Engineer: The target is a 4-methyl-5(B-hydroxyethyl)-thiazole monophosphate biosynthesis protein from Eubacteriales: MAKVAVFIADGSEEVEAITPVDLLRRAKVDVDVVSVMDSLEISASRDVKITADKLIGEINFDDYDLLVLPGGVRGTNNLNACEVLKKQLVRFNDQGKGIAAICAAPTVFAGLGLLNGKTSTCNPGFWEELRANGADVIEDSKVVVNGNIITSQAMGTSVDFGLELVGYLCGEEEKESLRKNIRFGAI

The starting design is a 67-residue minibinder: NMSEEEEEKLELRNEIYELTEEEYDKDPDFDVEEFIERMIEEFKDTILSEDEVRRFVESYIIYLKSQ

Folding the sequences together gives this model.
Amino acid sequence: MAKVAVFIADGSEEVEAITPVDLLRRAKVDVDVVSVMDSLEISASRDVKITADKLIGEINFDDYDLLVLPGGVRGTNNLNACEVLKKQLVRFNDQGKGIAAICAAPTVFAGLGLLNGKTSTCNPGFWEELRANGADVIEDSKVVVNGNIITSQAMGTSVDFGLELVGYLCGEEEKESLRKNIRFGAI
Amino acid sequence: NMSEEEEEKLELRNEIYELTEEEYDKDPDFDVEEFIERMIEEFKDTILSEDEVRRFVESYIIYLKSQ
């Protein structure tokens, strides 16, 4: 059974964080919400209070098949300050294991050199930052999949992003079945 | 590992983001070029180049408009 860590920090964008959790769990994927702060209690970007499942110091990264980073600029800053997370992002990429980020969070990948020569996207405000780090930025796709790297643009593409993660782990049939069941794009 | 230089640039970036957001909150149609020139002067004795200061302001305005 696939297992996913969705990381969260004070200032993370609520919808971008919770939507992947919700969709992956609907697909029967084992998901831990992992705090990079000193506390399980997270104040999200619009003051939604979220209790994480684990602190980052409590997990074994070898248990996971996919690491997911939500956006929010303040949340992204807190993720980028976490050296343990950044080392594991590089290690996962070297191993061909999944890494995914949405909105401002793909800038963490860019700063680590992981997007050099790779198709990817992010919030439009950071497209040029990705390009400055060598990314081939795709502006007209809601989600970009480049092998093991999955990136998306914003809160409004959160469902597209989460469905793509289901497709990545479980296959296109499961992705499409879930899309229909949750009525995404039905009307 | 992020270097001491990279950490300093991130802190300065965050300071520029805060100042930009304050300006945007007062008037979303503020004179961006005038503000950028003020930020370049304010951060001239830091490790940030003029181009980096401008980029941080411009990028963050795009982000703020998406919020």

How does it sit?

Analyst: All structures and outcomes here are computed, and no experiment supports them. On binder helix 1, R13 and N14 hydrogen-bond to target N77, and Y17 rests against target V73. On helix 3, Y60 also meets V73, while Y63 bonds to its backbone and lies against V73 and target F126. Binder S59 bonds to the backbone of target G125, and I62 covers target P124 and G125. Binder S66 and Q67 bond to target N123 and R46, respectively.

Engineer: What does R to D at position 13 do, given the arginine's bond to target N77?

Analyst: It is expected to make little difference. The aspartate only grazes N77, while binder S59 gains contact with target F126, and Y63 with target C103, which may compensate. The parent sequence keeps R13.

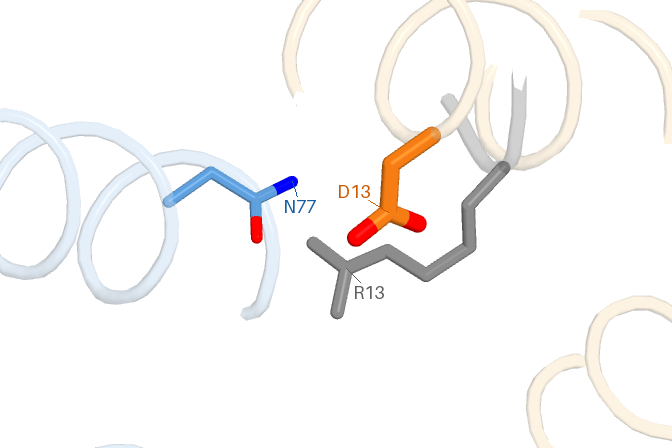
R to D at position 13 beside target N77, with the old side chain gray, the new one orange and target residues blue. Only one of the repeated predictions is pictured each time, with dashes for its possible hydrogen bonds; the text goes by what most predictions agree on, which may be fewer bonds.

Engineer: And Y to H at position 63, which touches target V73 and F126?

Analyst: That is expected to hurt badly. No reliable pose emerges, so I can only infer that the smaller, more polar ring cannot match tyrosine's reach and packing.

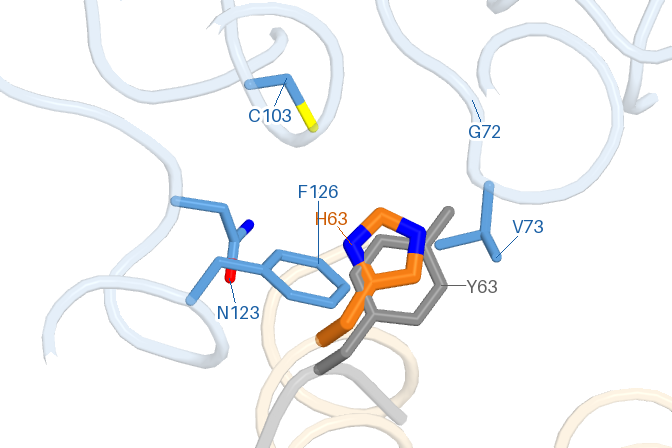
Y to H at position 63, near target V73, N123 and F126.

Engineer: What about N to M at position 14, replacing a hydrogen-bond partner of target N77?

Analyst: This substitution is expected to help, and it enters the parent sequence. Methionine lies against target V73 and N77. Its flexible, nonpolar chain probably gains more by covering the valine than an exposed hydrogen bond provides.

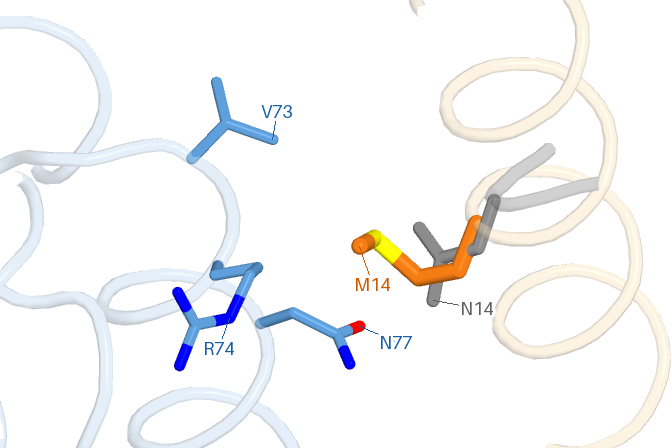
N to M at position 14, near target V73, R74 and N77.

Engineer: A variant combines S to W at position 59 with I to Y at position 62. Both original residues contact target G125, and I62 also meets P124. How does it fare?

Analyst: The pair is expected to hurt greatly, and the binder cannot be placed with confidence. Two large rings may crowd this target loop, though neither can be singled out here.

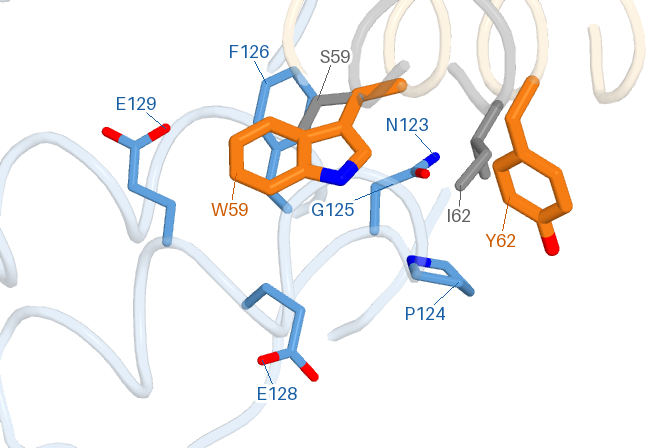
S to W at position 59 and I to Y at position 62, near target P124, G125 and F126.

Engineer: How about S to D at position 59 with S to Q at position 66? The serines bond to target G125 and N123.

Analyst: Expect them to hurt severely. Binder Q66 still bonds to N123, and Y17 gains contact with target F126, but D59 touches G125 without bonding. A carboxylate may suit that backbone poorly, although the glutamine could also contribute.

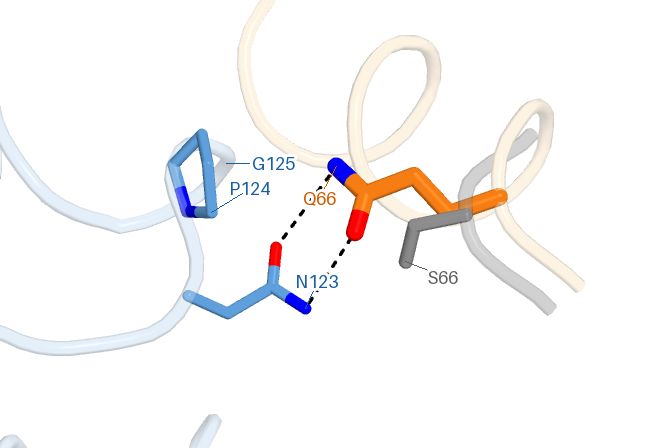
S to Q at position 66, near target N123, P124 and G125.

Engineer: What if the ring against target V73 loses its hydroxyl, with Y to F at position 17?

Analyst: The prediction is essentially unchanged, so Y17 stays. Phenylalanine touches target V73 and F126, suggesting that the hydroxyl is dispensable.

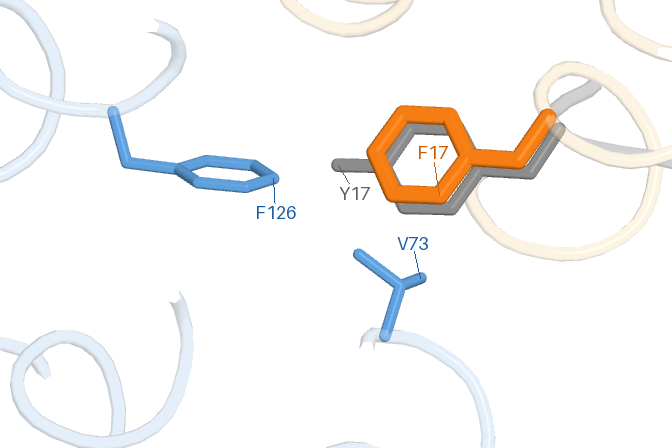
Y to F at position 17, near target V73 and F126.

Engineer: Consider R to Y at position 13 with Y to R at position 63.

Analyst: In the current parent sequence, R13 forms a salt bridge with target E129, and Y63 touches target N123 as well as V73 and F126. Replacing both is expected to hurt a great deal. The pose becomes uncertain, and losing either the bridge or the aromatic packing could explain it.

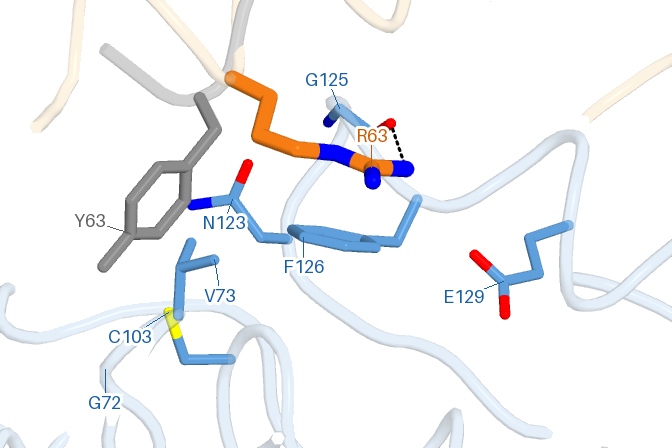
Y to R at position 63, near target V73, N123 and F126.

Engineer: And changing only the partner of target E129, with R to L at position 13?

Analyst: That alone is expected to hurt badly, leaving no dependable pose. Leucine cannot pair with glutamate. Aspartate may be tolerated in the starting design because R13 makes no such bridge there.

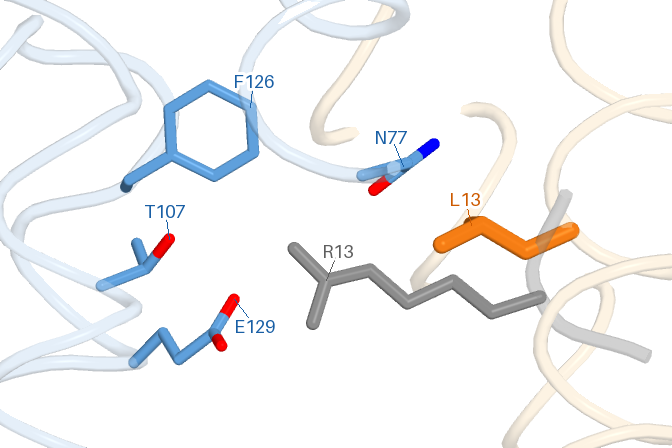
R to L at position 13, near target N77, F126 and E129.

Engineer: What of M to I at position 2 with Y to I at position 63? Binder M2, in a loop, skims target N80, A81, E83 and K86, while Y63 bonds to target V73.

Analyst: Together they are expected to hurt heavily, and no clear binding arrangement appears. Isoleucine lacks tyrosine's ring and hydroxyl, a plausible cause, but this variant does not separate the substitutions.

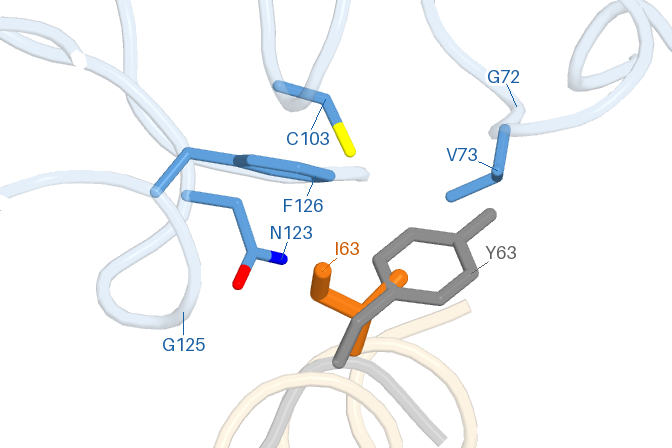
Y to I at position 63, near target V73, C103 and F126.

Engineer: Suppose R to Q at position 13 comes with S to T at position 59, changing the partners of target E129 and G125?

Analyst: This variant is expected to hurt greatly. Binder Q13 hardly reaches E129, and T59 leans on target G125 and F126 without the backbone bond. Either lost polar interaction could be responsible.

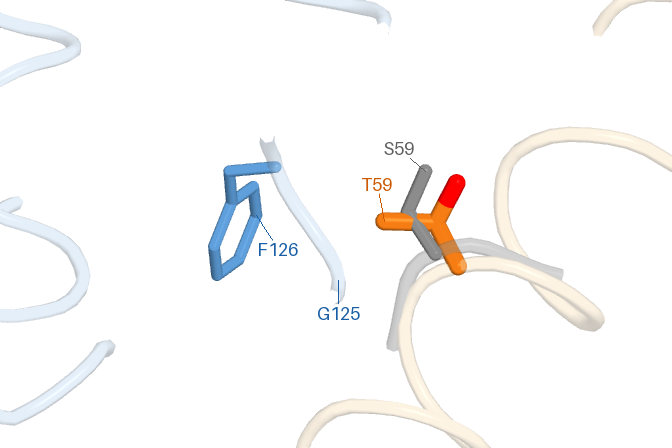
S to T at position 59, near target G125 and F126.

Engineer: On helix 1, L10 lightly brushes target N77 and N80. What does L to F at position 10 do?

Analyst: It is expected to hurt severely. Phenylalanine makes fuller contact with N77, so the contacts alone do not explain the loss.

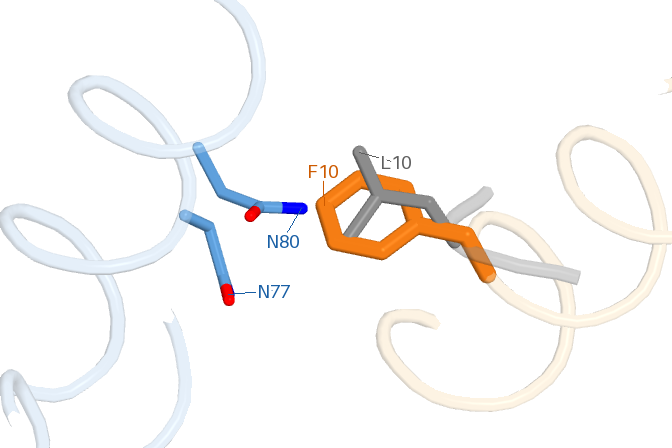
L to F at position 10, near target N77 and N80.

Engineer: And L to A at position 10, with R to Q at position 55, a helix 3 residue lacking steady target contact?

Analyst: These are expected to help, and both join the parent sequence. Binder A10 just brushes target N77, and Q55 comes within light contact of target E128 and E129. Less bulk beside the polar asparagines may be favorable, which fits the phenylalanine result, but neither substitution can take sole credit.

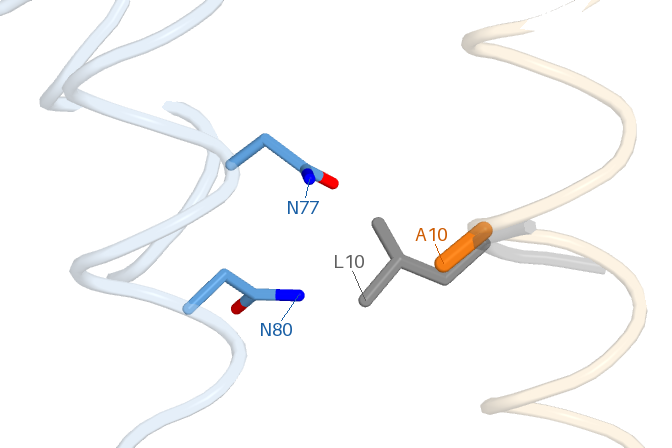
L to A at position 10, near target N77 and N80.

Engineer: What about S to W at position 59 by itself, replacing the serine bonded to target G125?

Analyst: Little change is expected, and S59 stays. Tryptophan hydrogen-bonds to target E128 and lies along E128 and E129, perhaps repaying the lost bond in a way that aspartate and threonine do not. The earlier pair's loss may therefore come from Y62 or the combination, though the parent sequence differs.

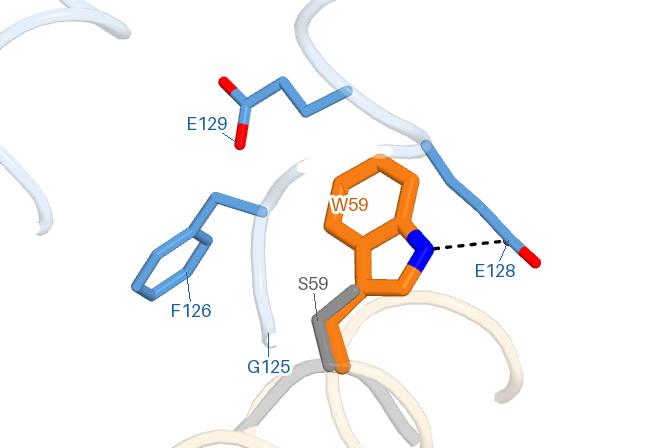
S to W at position 59, near target G125, F126, E128 and E129.

Engineer: Take I to T at position 36, on helix 2, with E to K at position 58, on helix 3. Neither original residue consistently touches the target.

Analyst: The combination is expected to help, so both are carried forward. Binder K58 forms a salt bridge with target E128, and Q55 now hydrogen-bonds to it, while T36 makes no lasting contact. Reversing a negative charge near an acidic patch is the likely reason, though an effect of T36 is not excluded.

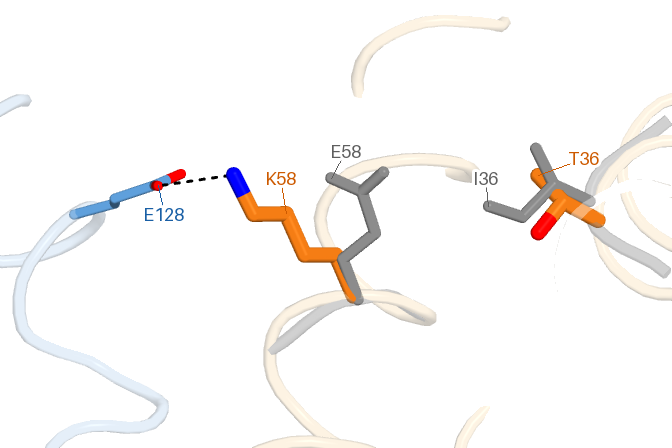
E to K at position 58 and I to T at position 36, with target E128.

Engineer: What happens with Y to H at position 60 and Y to D at position 63? Both tyrosines lie against target V73.

Analyst: They are expected to hurt badly, with no trustworthy placement of the binder. More polar side chains probably cover this hydrophobic spot poorly, but their separate effects are unknown.

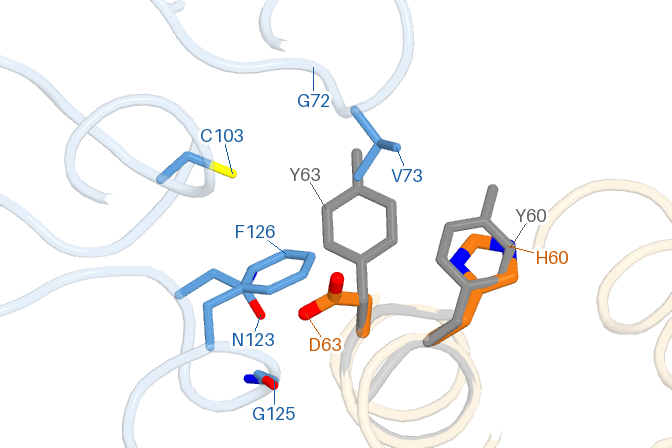
Y to H at position 60 and Y to D at position 63, laid onto the earlier design's pose near target V73 and F126.

Engineer: And Y to I at position 63 alone, where tyrosine meets target V73, N123 and F126?

Analyst: It is expected to hurt greatly, and the pose is again unresolved. Hydrophobicity alone seems insufficient: a short, branched chain offers neither the flat ring nor the backbone hydrogen bond.

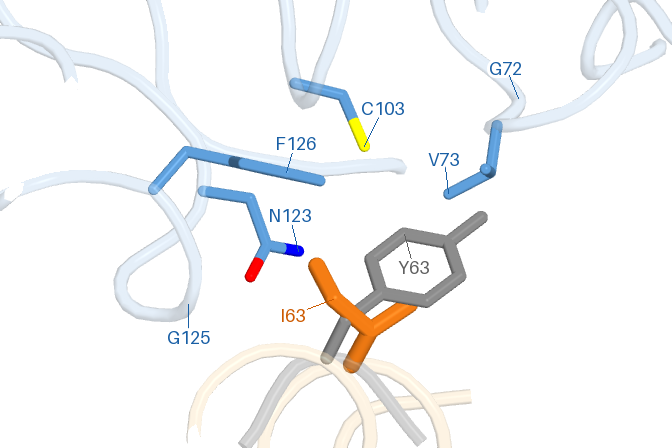
Y to I at position 63, near target V73, N123 and F126.

Engineer: How does I to T at position 62 fare, over target P124 and G125?

Analyst: This one is expected to hurt, so I62 stays. Threonine touches the same residues, but presumably offers the proline less nonpolar surface.

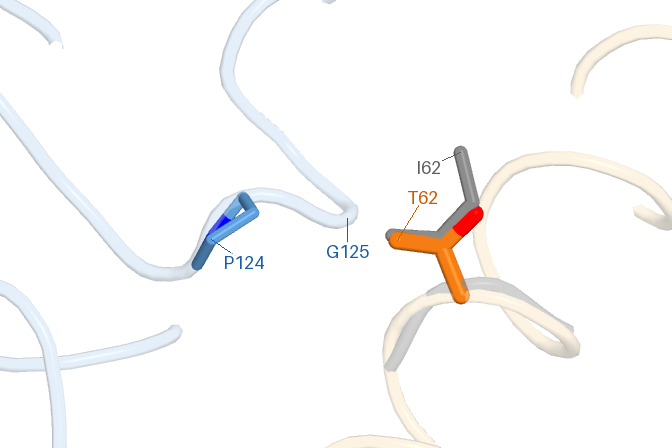
I to T at position 62, near target P124 and G125.

Engineer: Which design is best overall?

Analyst: The one carrying A10, M14, T36, Q55 and K58, whose predicted interface is confident and far better than the start's: NMSEEEEEKAELRMEIYELTEEEYDKDPDFDVEEFTERMIEEFKDTILSEDEVRQFVKSYIIYLKSQ

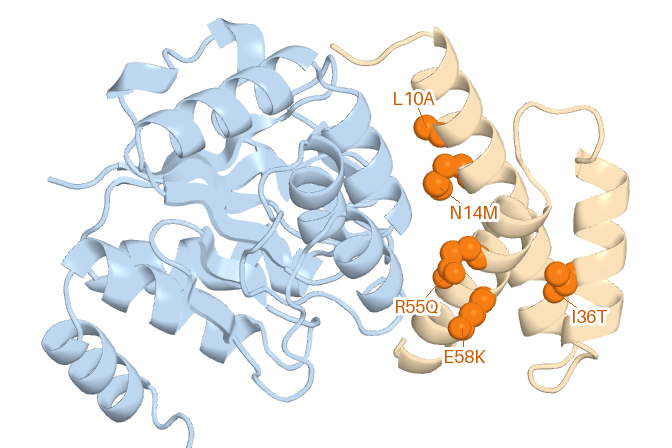
The final complex, with the target pale blue, the binder pale orange and side chains that differ from the start as orange spheres.

Engineer: So what does this target want from a binder?

Analyst: The predictions favor nonpolar cover around target V73, flanked by polar partners. Tyrosine at binder position 63 appears central, supplying both packing and a backbone hydrogen bond, and every variant replacing it fares far worse. Around it sit methionine at 14 and aromatic rings at 17 and 60, while isoleucine at 62 suits target P124 and G125.

Target E128 and E129 favor positive partners at binder positions 58 and 13, supported by glutamine at 55. Position 59 seems to need a side chain that achieves a hydrogen bond, as serine and tryptophan do. The predictions argue against a bulky ring at 10, a small polar residue at 62, large rings at 59 and 62 together, and removing R13 once it pairs with target E129.